How do you bind a surface crowded with positive charge? This site on the archaeal 30S ribosomal protein S17 is rich in lysine and arginine, with a few nonpolar side chains among them. Acids can pair with those charges, but salt bridges compete with water, while nonpolar contacts depend on a close fit.

Target sequence: MATKARKKEAEKNSGKKEAKETESVSCNDIKCPFHGTLSVRGRTFEGRVIKKFPKRAVIEFERVVYSKKYERYSKARTRIHAKLPDCLSSSVKVGDYIQVRECRPLSKIIRFVVLKKTESGKDEKPAGAEK

Starting nanobody (VHH): EVQLVESGGGVVQPGGSLRLSCAASGSSSGFDITAWYRQAPGKQRELVALIEGDGDIYSADSVKGRFTISRVNAKDTVYLQMNSLRPEDTALYYCYMDRMSPYYDNDYWGQGTLVTVSS

All structures and outcomes here are computed, and none has been confirmed by experiment. Numbering runs sequentially along each chain, without an antibody scheme. Every mutation is in the binder, and each mutant is built from and compared with the incumbent, the best design so far.

## Mutant 1: position 33

With I to Y at position 33, in CDR1, the binder is predicted to underperform the incumbent. Tyrosine still lies against target F53 and R56, but other binder contacts disappear: D32 with target R56, L50 with target F53, and D98 with target K51. The larger ring may crowd the surrounding fit.

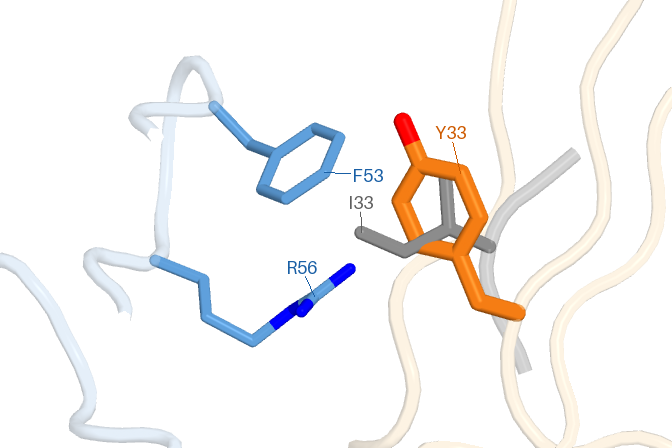
I to Y at binder position 33 beside target F53 and R56, with the old side chain gray, the new one orange and target residues blue. Dashes in these pictures mark polar contacts in a single prediction; some don't hold up in repeat predictions, and the text doesn't count them.

## Mutant 2: position 56

D to Q at position 56, in CDR2, comes out equivalent in the prediction. Aspartate forms salt bridges with target K31 and K83 and rests against K55, whereas glutamine only grazes K55. Binder D54 also loses target K31, so these charge pairs seem to contribute little.

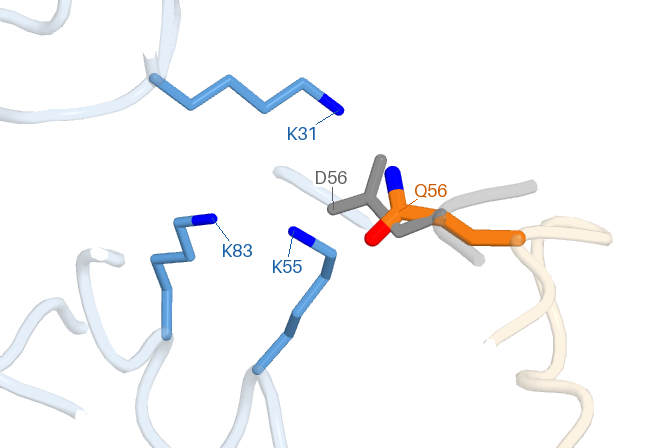
D to Q at binder position 56, with target K31, K55 and K83.

## Mutant 3: positions 102 and 105

In CDR3, P to Q at position 102 plus D to E at position 105 leaves predicted binding as is. Either residue at 102 just brushes target R79. Glutamate keeps the salt bridges to target K51 and R79, and its longer chain lies along K51 without evident gain.

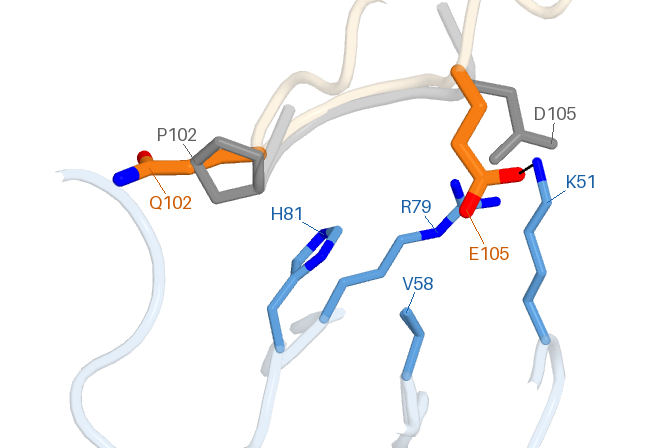
D to E at binder position 105 and P to Q at position 102, with target K51, V58, R79 and H81.

## Mutant 4: positions 58 and 101

Y to T at position 58, in CDR2, with S to G at position 101, in CDR3, is likely a wash. Threonine preserves the contact with target P54, suggesting that a ring is optional there. Glycine gives up serine's faint touch on target R79 and H81, and binder D56 loses target K83.

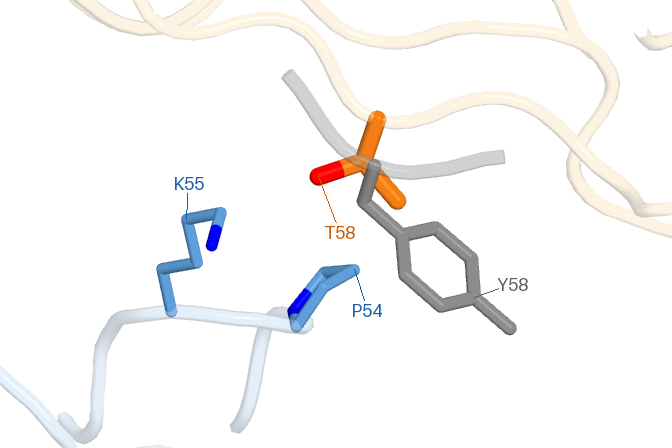
Y to T at binder position 58, with target P54 and K55.

## Mutant 5: position 102

So, P to S at position 102 versus the incumbent: they are expected to bind about the same. Serine, like proline, only skims target R79. Binder D56 loses target K55 and K83, and binder M100 loses target H81, at no apparent cost.

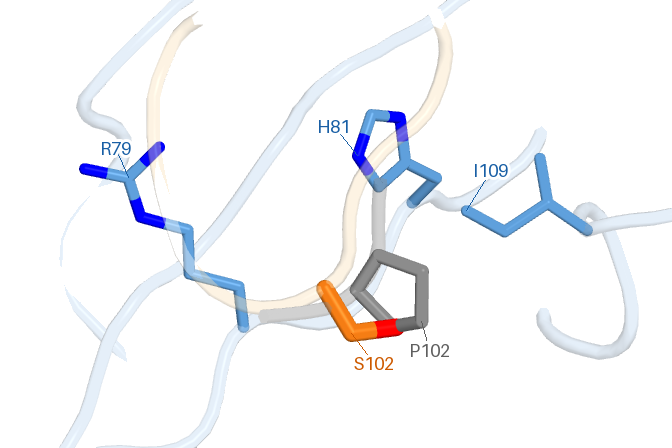
P to S at binder position 102, with target R79, H81 and I109.

## Mutant 6: position 100

M to L at position 100, in CDR3, leaves modelled binding unchanged. Leucine is similarly nonpolar and sits against the same target residues, R56, H81 and I109.

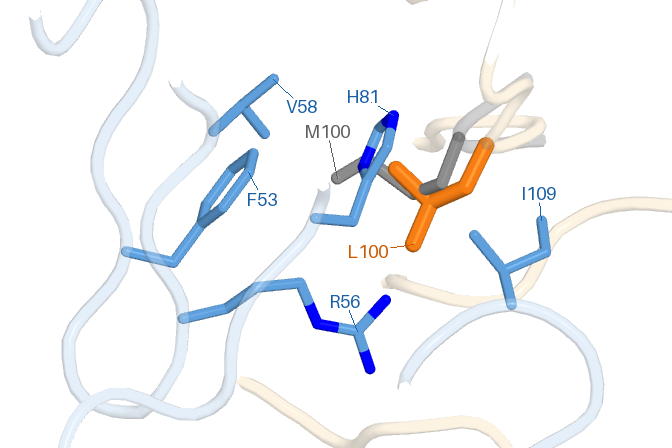
M to L at binder position 100, with target F53, R56, V58, H81 and I109.

## Mutant 7: position 54

Carrying D to Q at position 54, in CDR2, the binder should track the incumbent closely, according to the model. The salt bridge to target K31 goes, glutamine finds no lasting partner, and binder D56 loses target K83. This acid looks dispensable too.

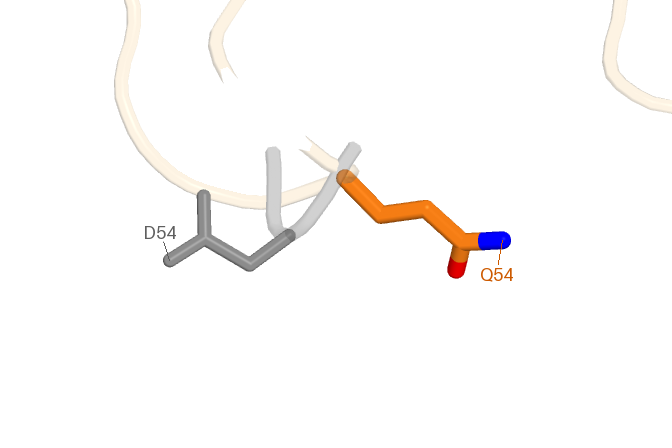
D to Q at binder position 54, with the old binder laid onto the new pose and no target residue close enough to draw.

## Mutant 8: positions 28 and 53

For S to I at position 28, in CDR1, with G to S at position 53, in CDR2, the computed verdict is a tie. Neither position holds a contact with the target before or after. Binder D56 loses target K55 and K83, again without consequence.

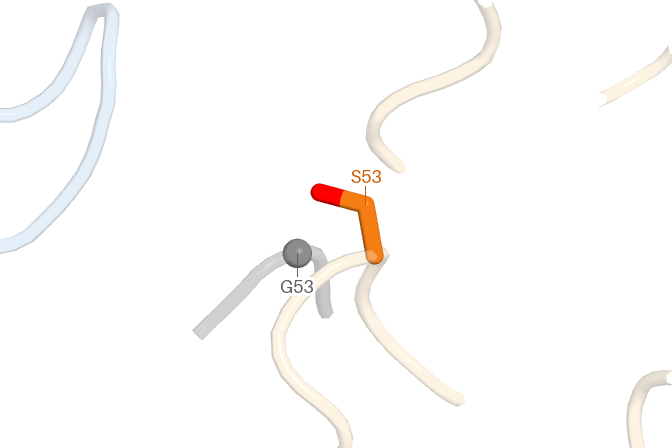
G to S at binder position 53, with no target residue close enough to draw.

## Mutant 9: position 57

I to D at position 57, in CDR2, does little to predicted binding. Both side chains only graze target K55, and binder D56 loses target K83. Extra negative charge apparently earns nothing when it finds no partner.

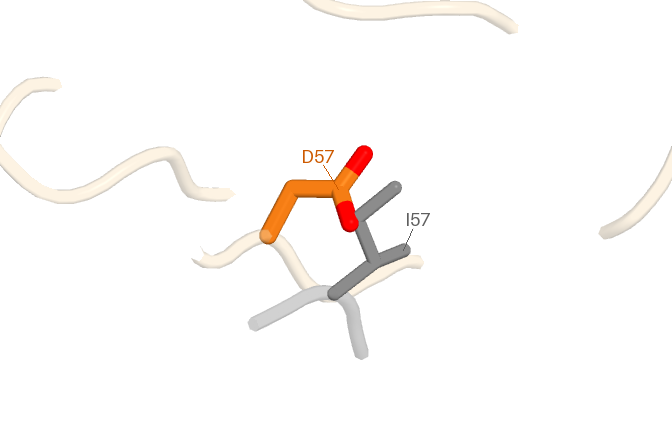
I to D at binder position 57, with no target residue close enough to draw.

## Mutant 10: position 58

Y to P at position 58 is likely a major setback. Tyrosine rests against target P54, but the mutant cannot be placed reliably, so its contacts are unknown. Since threonine is tolerated in mutant 4, I suspect the backbone: proline restricts its angles and removes a hydrogen-bond donor.

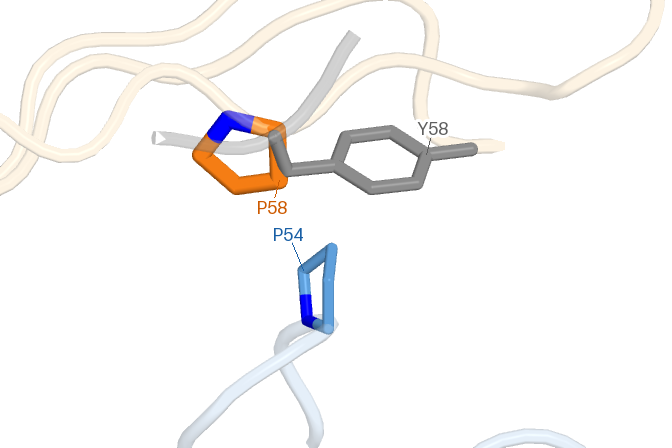
Y to P at binder position 58, with target P54.

## Mutant 11: positions 33 and 56

Set I to L at position 33 plus D to S at position 56 against the incumbent, and predicted binding is about equal. Leucine keeps target F53 and R56, while serine drops all of aspartate's contacts. Binder L50 now reaches target P54, and binder D107 settles against target K51, which might offset a small loss.

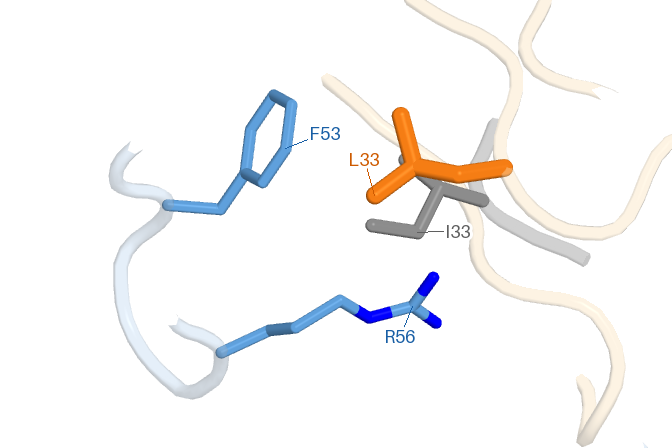
I to L at binder position 33, with target F53 and R56.

## Mutant 12: position 56

D to R at position 56 weakens predicted binding. No trustworthy pose emerges, but arginine would bring positive charge toward target K31, K55 and K83. Neutral glutamine and serine are tolerated here, so repulsion or bulk is a likelier cause than the missing salt bridges.

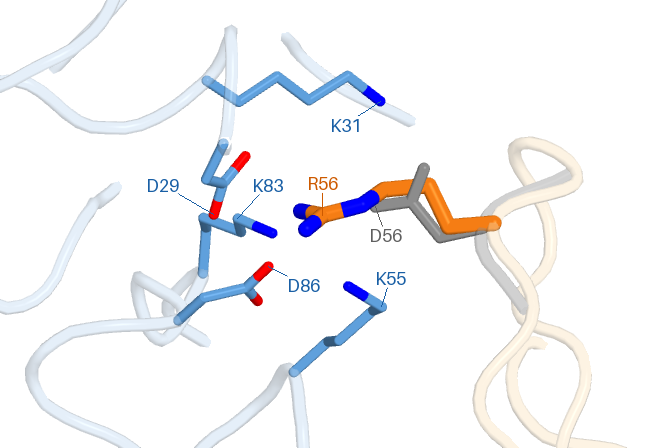
D to R at binder position 56, laid onto the incumbent's pose, with target D29, K31, K55, K83 and D86.

## Mutant 13: position 98

With D to Y at position 98, in CDR3, the binder is expected to outbind the incumbent. A salt bridge to target K51 gives way to a ring nestled against target K51, F53 and H81. Covering those aromatics and the lysine's hydrocarbon stem is plausibly worth more than the charge pair. This mutant becomes the incumbent.

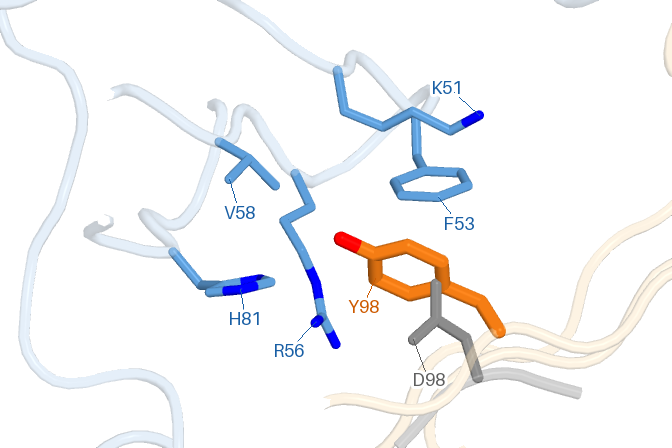
D to Y at binder position 98, with target K51, F53, R56, V58 and H81.

## Mutant 14: positions 33 and 54

I to L at position 33 with D to P at position 54 comes out worse in the prediction. Leucine keeps target F53 but loses R56, proline gives up target K31, and binder D56 loses target K55. Mutants 7 and 11 tolerate glutamine at 54 and leucine at 33, so proline may be distorting CDR2, though this pair cannot settle the blame.

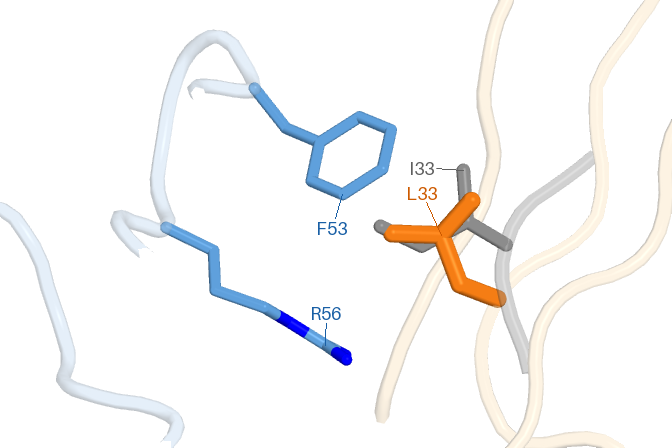
I to L at binder position 33, with target F53 and R56.

## Mutant 15: positions 101 and 102

S to G at position 101 together with P to Y at position 102 strengthens modelled binding. The old residues make no lasting contact in the incumbent, and the new ones merely brush target R79. However, binder Y103 gains a backbone hydrogen bond to target R79, and binder D32 meets target I109. A more flexible loop may settle better, but neither mutation can take the credit alone. Both are carried forward.

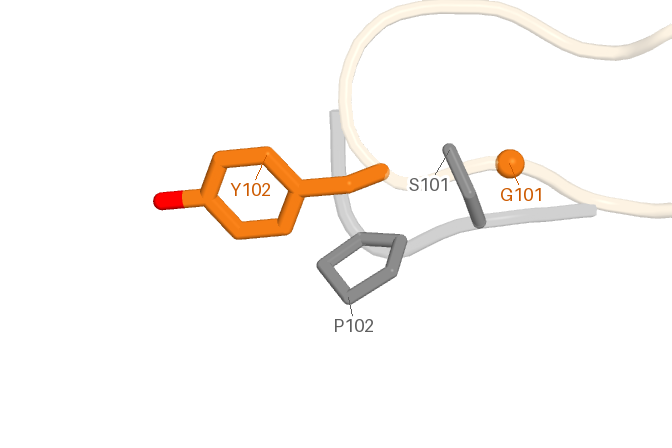
S to G at binder position 101 and P to Y at position 102, with no target residue close enough to draw.

## Mutant 16: positions 50 and 105

L to F at position 50, in CDR2, plus D to N at position 105 is likely a severe setback. In the incumbent, leucine sits against target F53, while aspartate forms a salt bridge with target R79 and a hydrogen bond with H81. The mutant has no dependable pose. Crowding at 50, lost charge at 105, or both could be responsible.

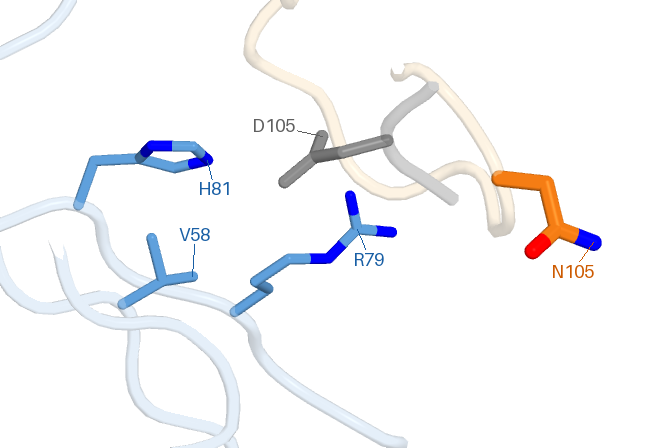
D to N at binder position 105, laid onto the incumbent's pose, with target V58, R79 and H81.

## Mutant 17: position 98

How does Y to W at position 98 compare with the incumbent? It is predicted to bind more weakly. Tryptophan keeps target H81 and reaches I109, but abandons K51 and F53. Binder Y103 loses its backbone hydrogen bond to target R79, and binder D105 loses close contact with R79 and its hydrogen bond to H81. The larger ring seems a poor fit for tyrosine's spot.

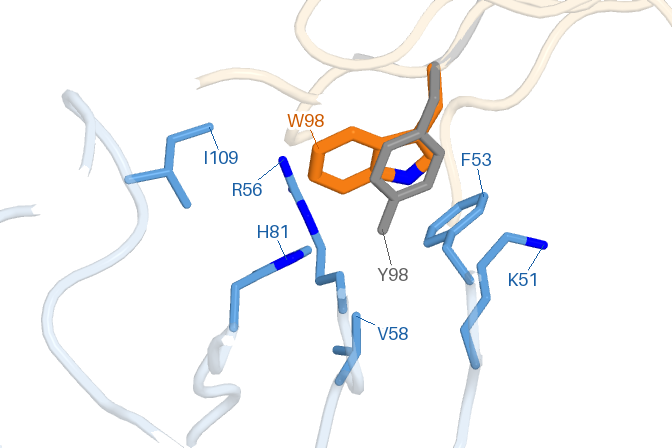
Y to W at binder position 98, with target K51, F53, R56, V58, H81 and I109.

## Mutant 18: position 100

M to S at position 100 strengthens predicted binding. Serine retains target H81 and I109 and adds a hydrogen bond to R56. Binder G101 gains a backbone hydrogen bond to target H81, and binder Y102 bonds backbone to backbone with target R79. A small polar residue may let the loop approach more closely, something leucine would not offer.

The gain comes despite binder D32 losing target I109, binder D105 loosening its hold on target R79 and H81, and binder D56 nearing the like-charged target D29. This mutation is kept.

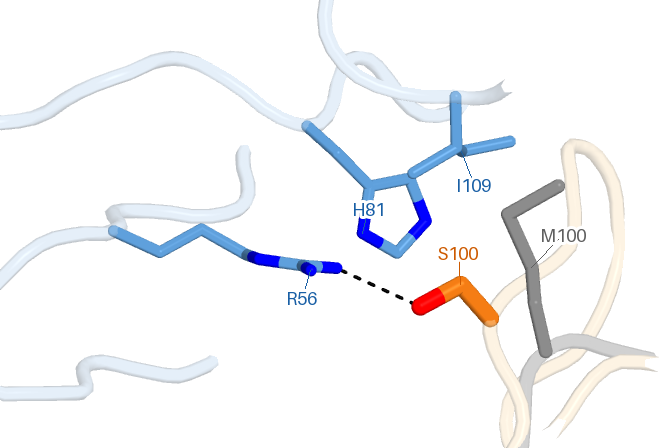
M to S at binder position 100, with target R56, H81 and I109.

## What the target wants

The best design is mutant 18, which carries D to Y at position 98, M to S at position 100, S to G at position 101 and P to Y at position 102. It is predicted to bind far better than the starting nanobody, with moderate confidence in the modelled interface.

Final sequence: EVQLVESGGGVVQPGGSLRLSCAASGSSSGFDITAWYRQAPGKQRELVALIEGDGDIYSADSVKGRFTISRVNAKDTVYLQMNSLRPEDTALYYCYMYRSGYYYDNDYWGQGTLVTVSS

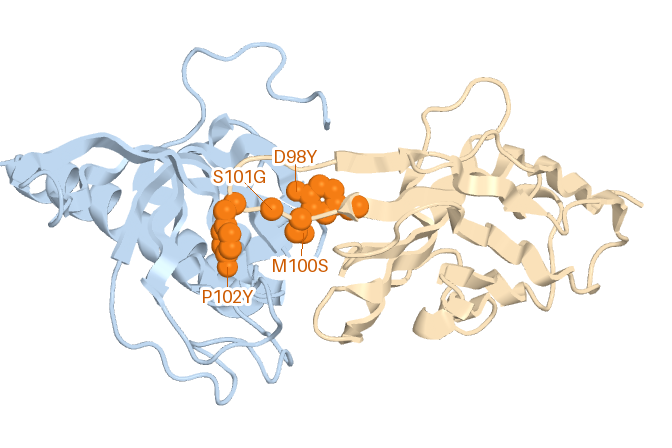
The final complex, with the target pale blue, the binder pale orange and side chains that differ from the start as orange spheres.

The predictions favor a well-fitted nonpolar cluster around target F53, made of binder I33, L50, Y96 and Y98, with L47 and Y58 against target P54. Position 98 prefers tyrosine to either aspartate or tryptophan. Further along CDR3, they favor a small polar serine at 100, followed by G101 and Y102, which hydrogen-bond through the backbone to target H81 and R79.

Binder acids remain paired with target bases: D32 and E52 with R56, D105 with R79, and D107 with K51. Their charges are never removed in isolation, so their individual worth is unknown, while the acids at 54 and 56 can each give way to glutamine.

The predictions argue against tyrosine at 33, arginine at 56 and proline at 58. They also warrant caution with proline at 54, phenylalanine at 50 and asparagine at 105, each seen only alongside another mutation.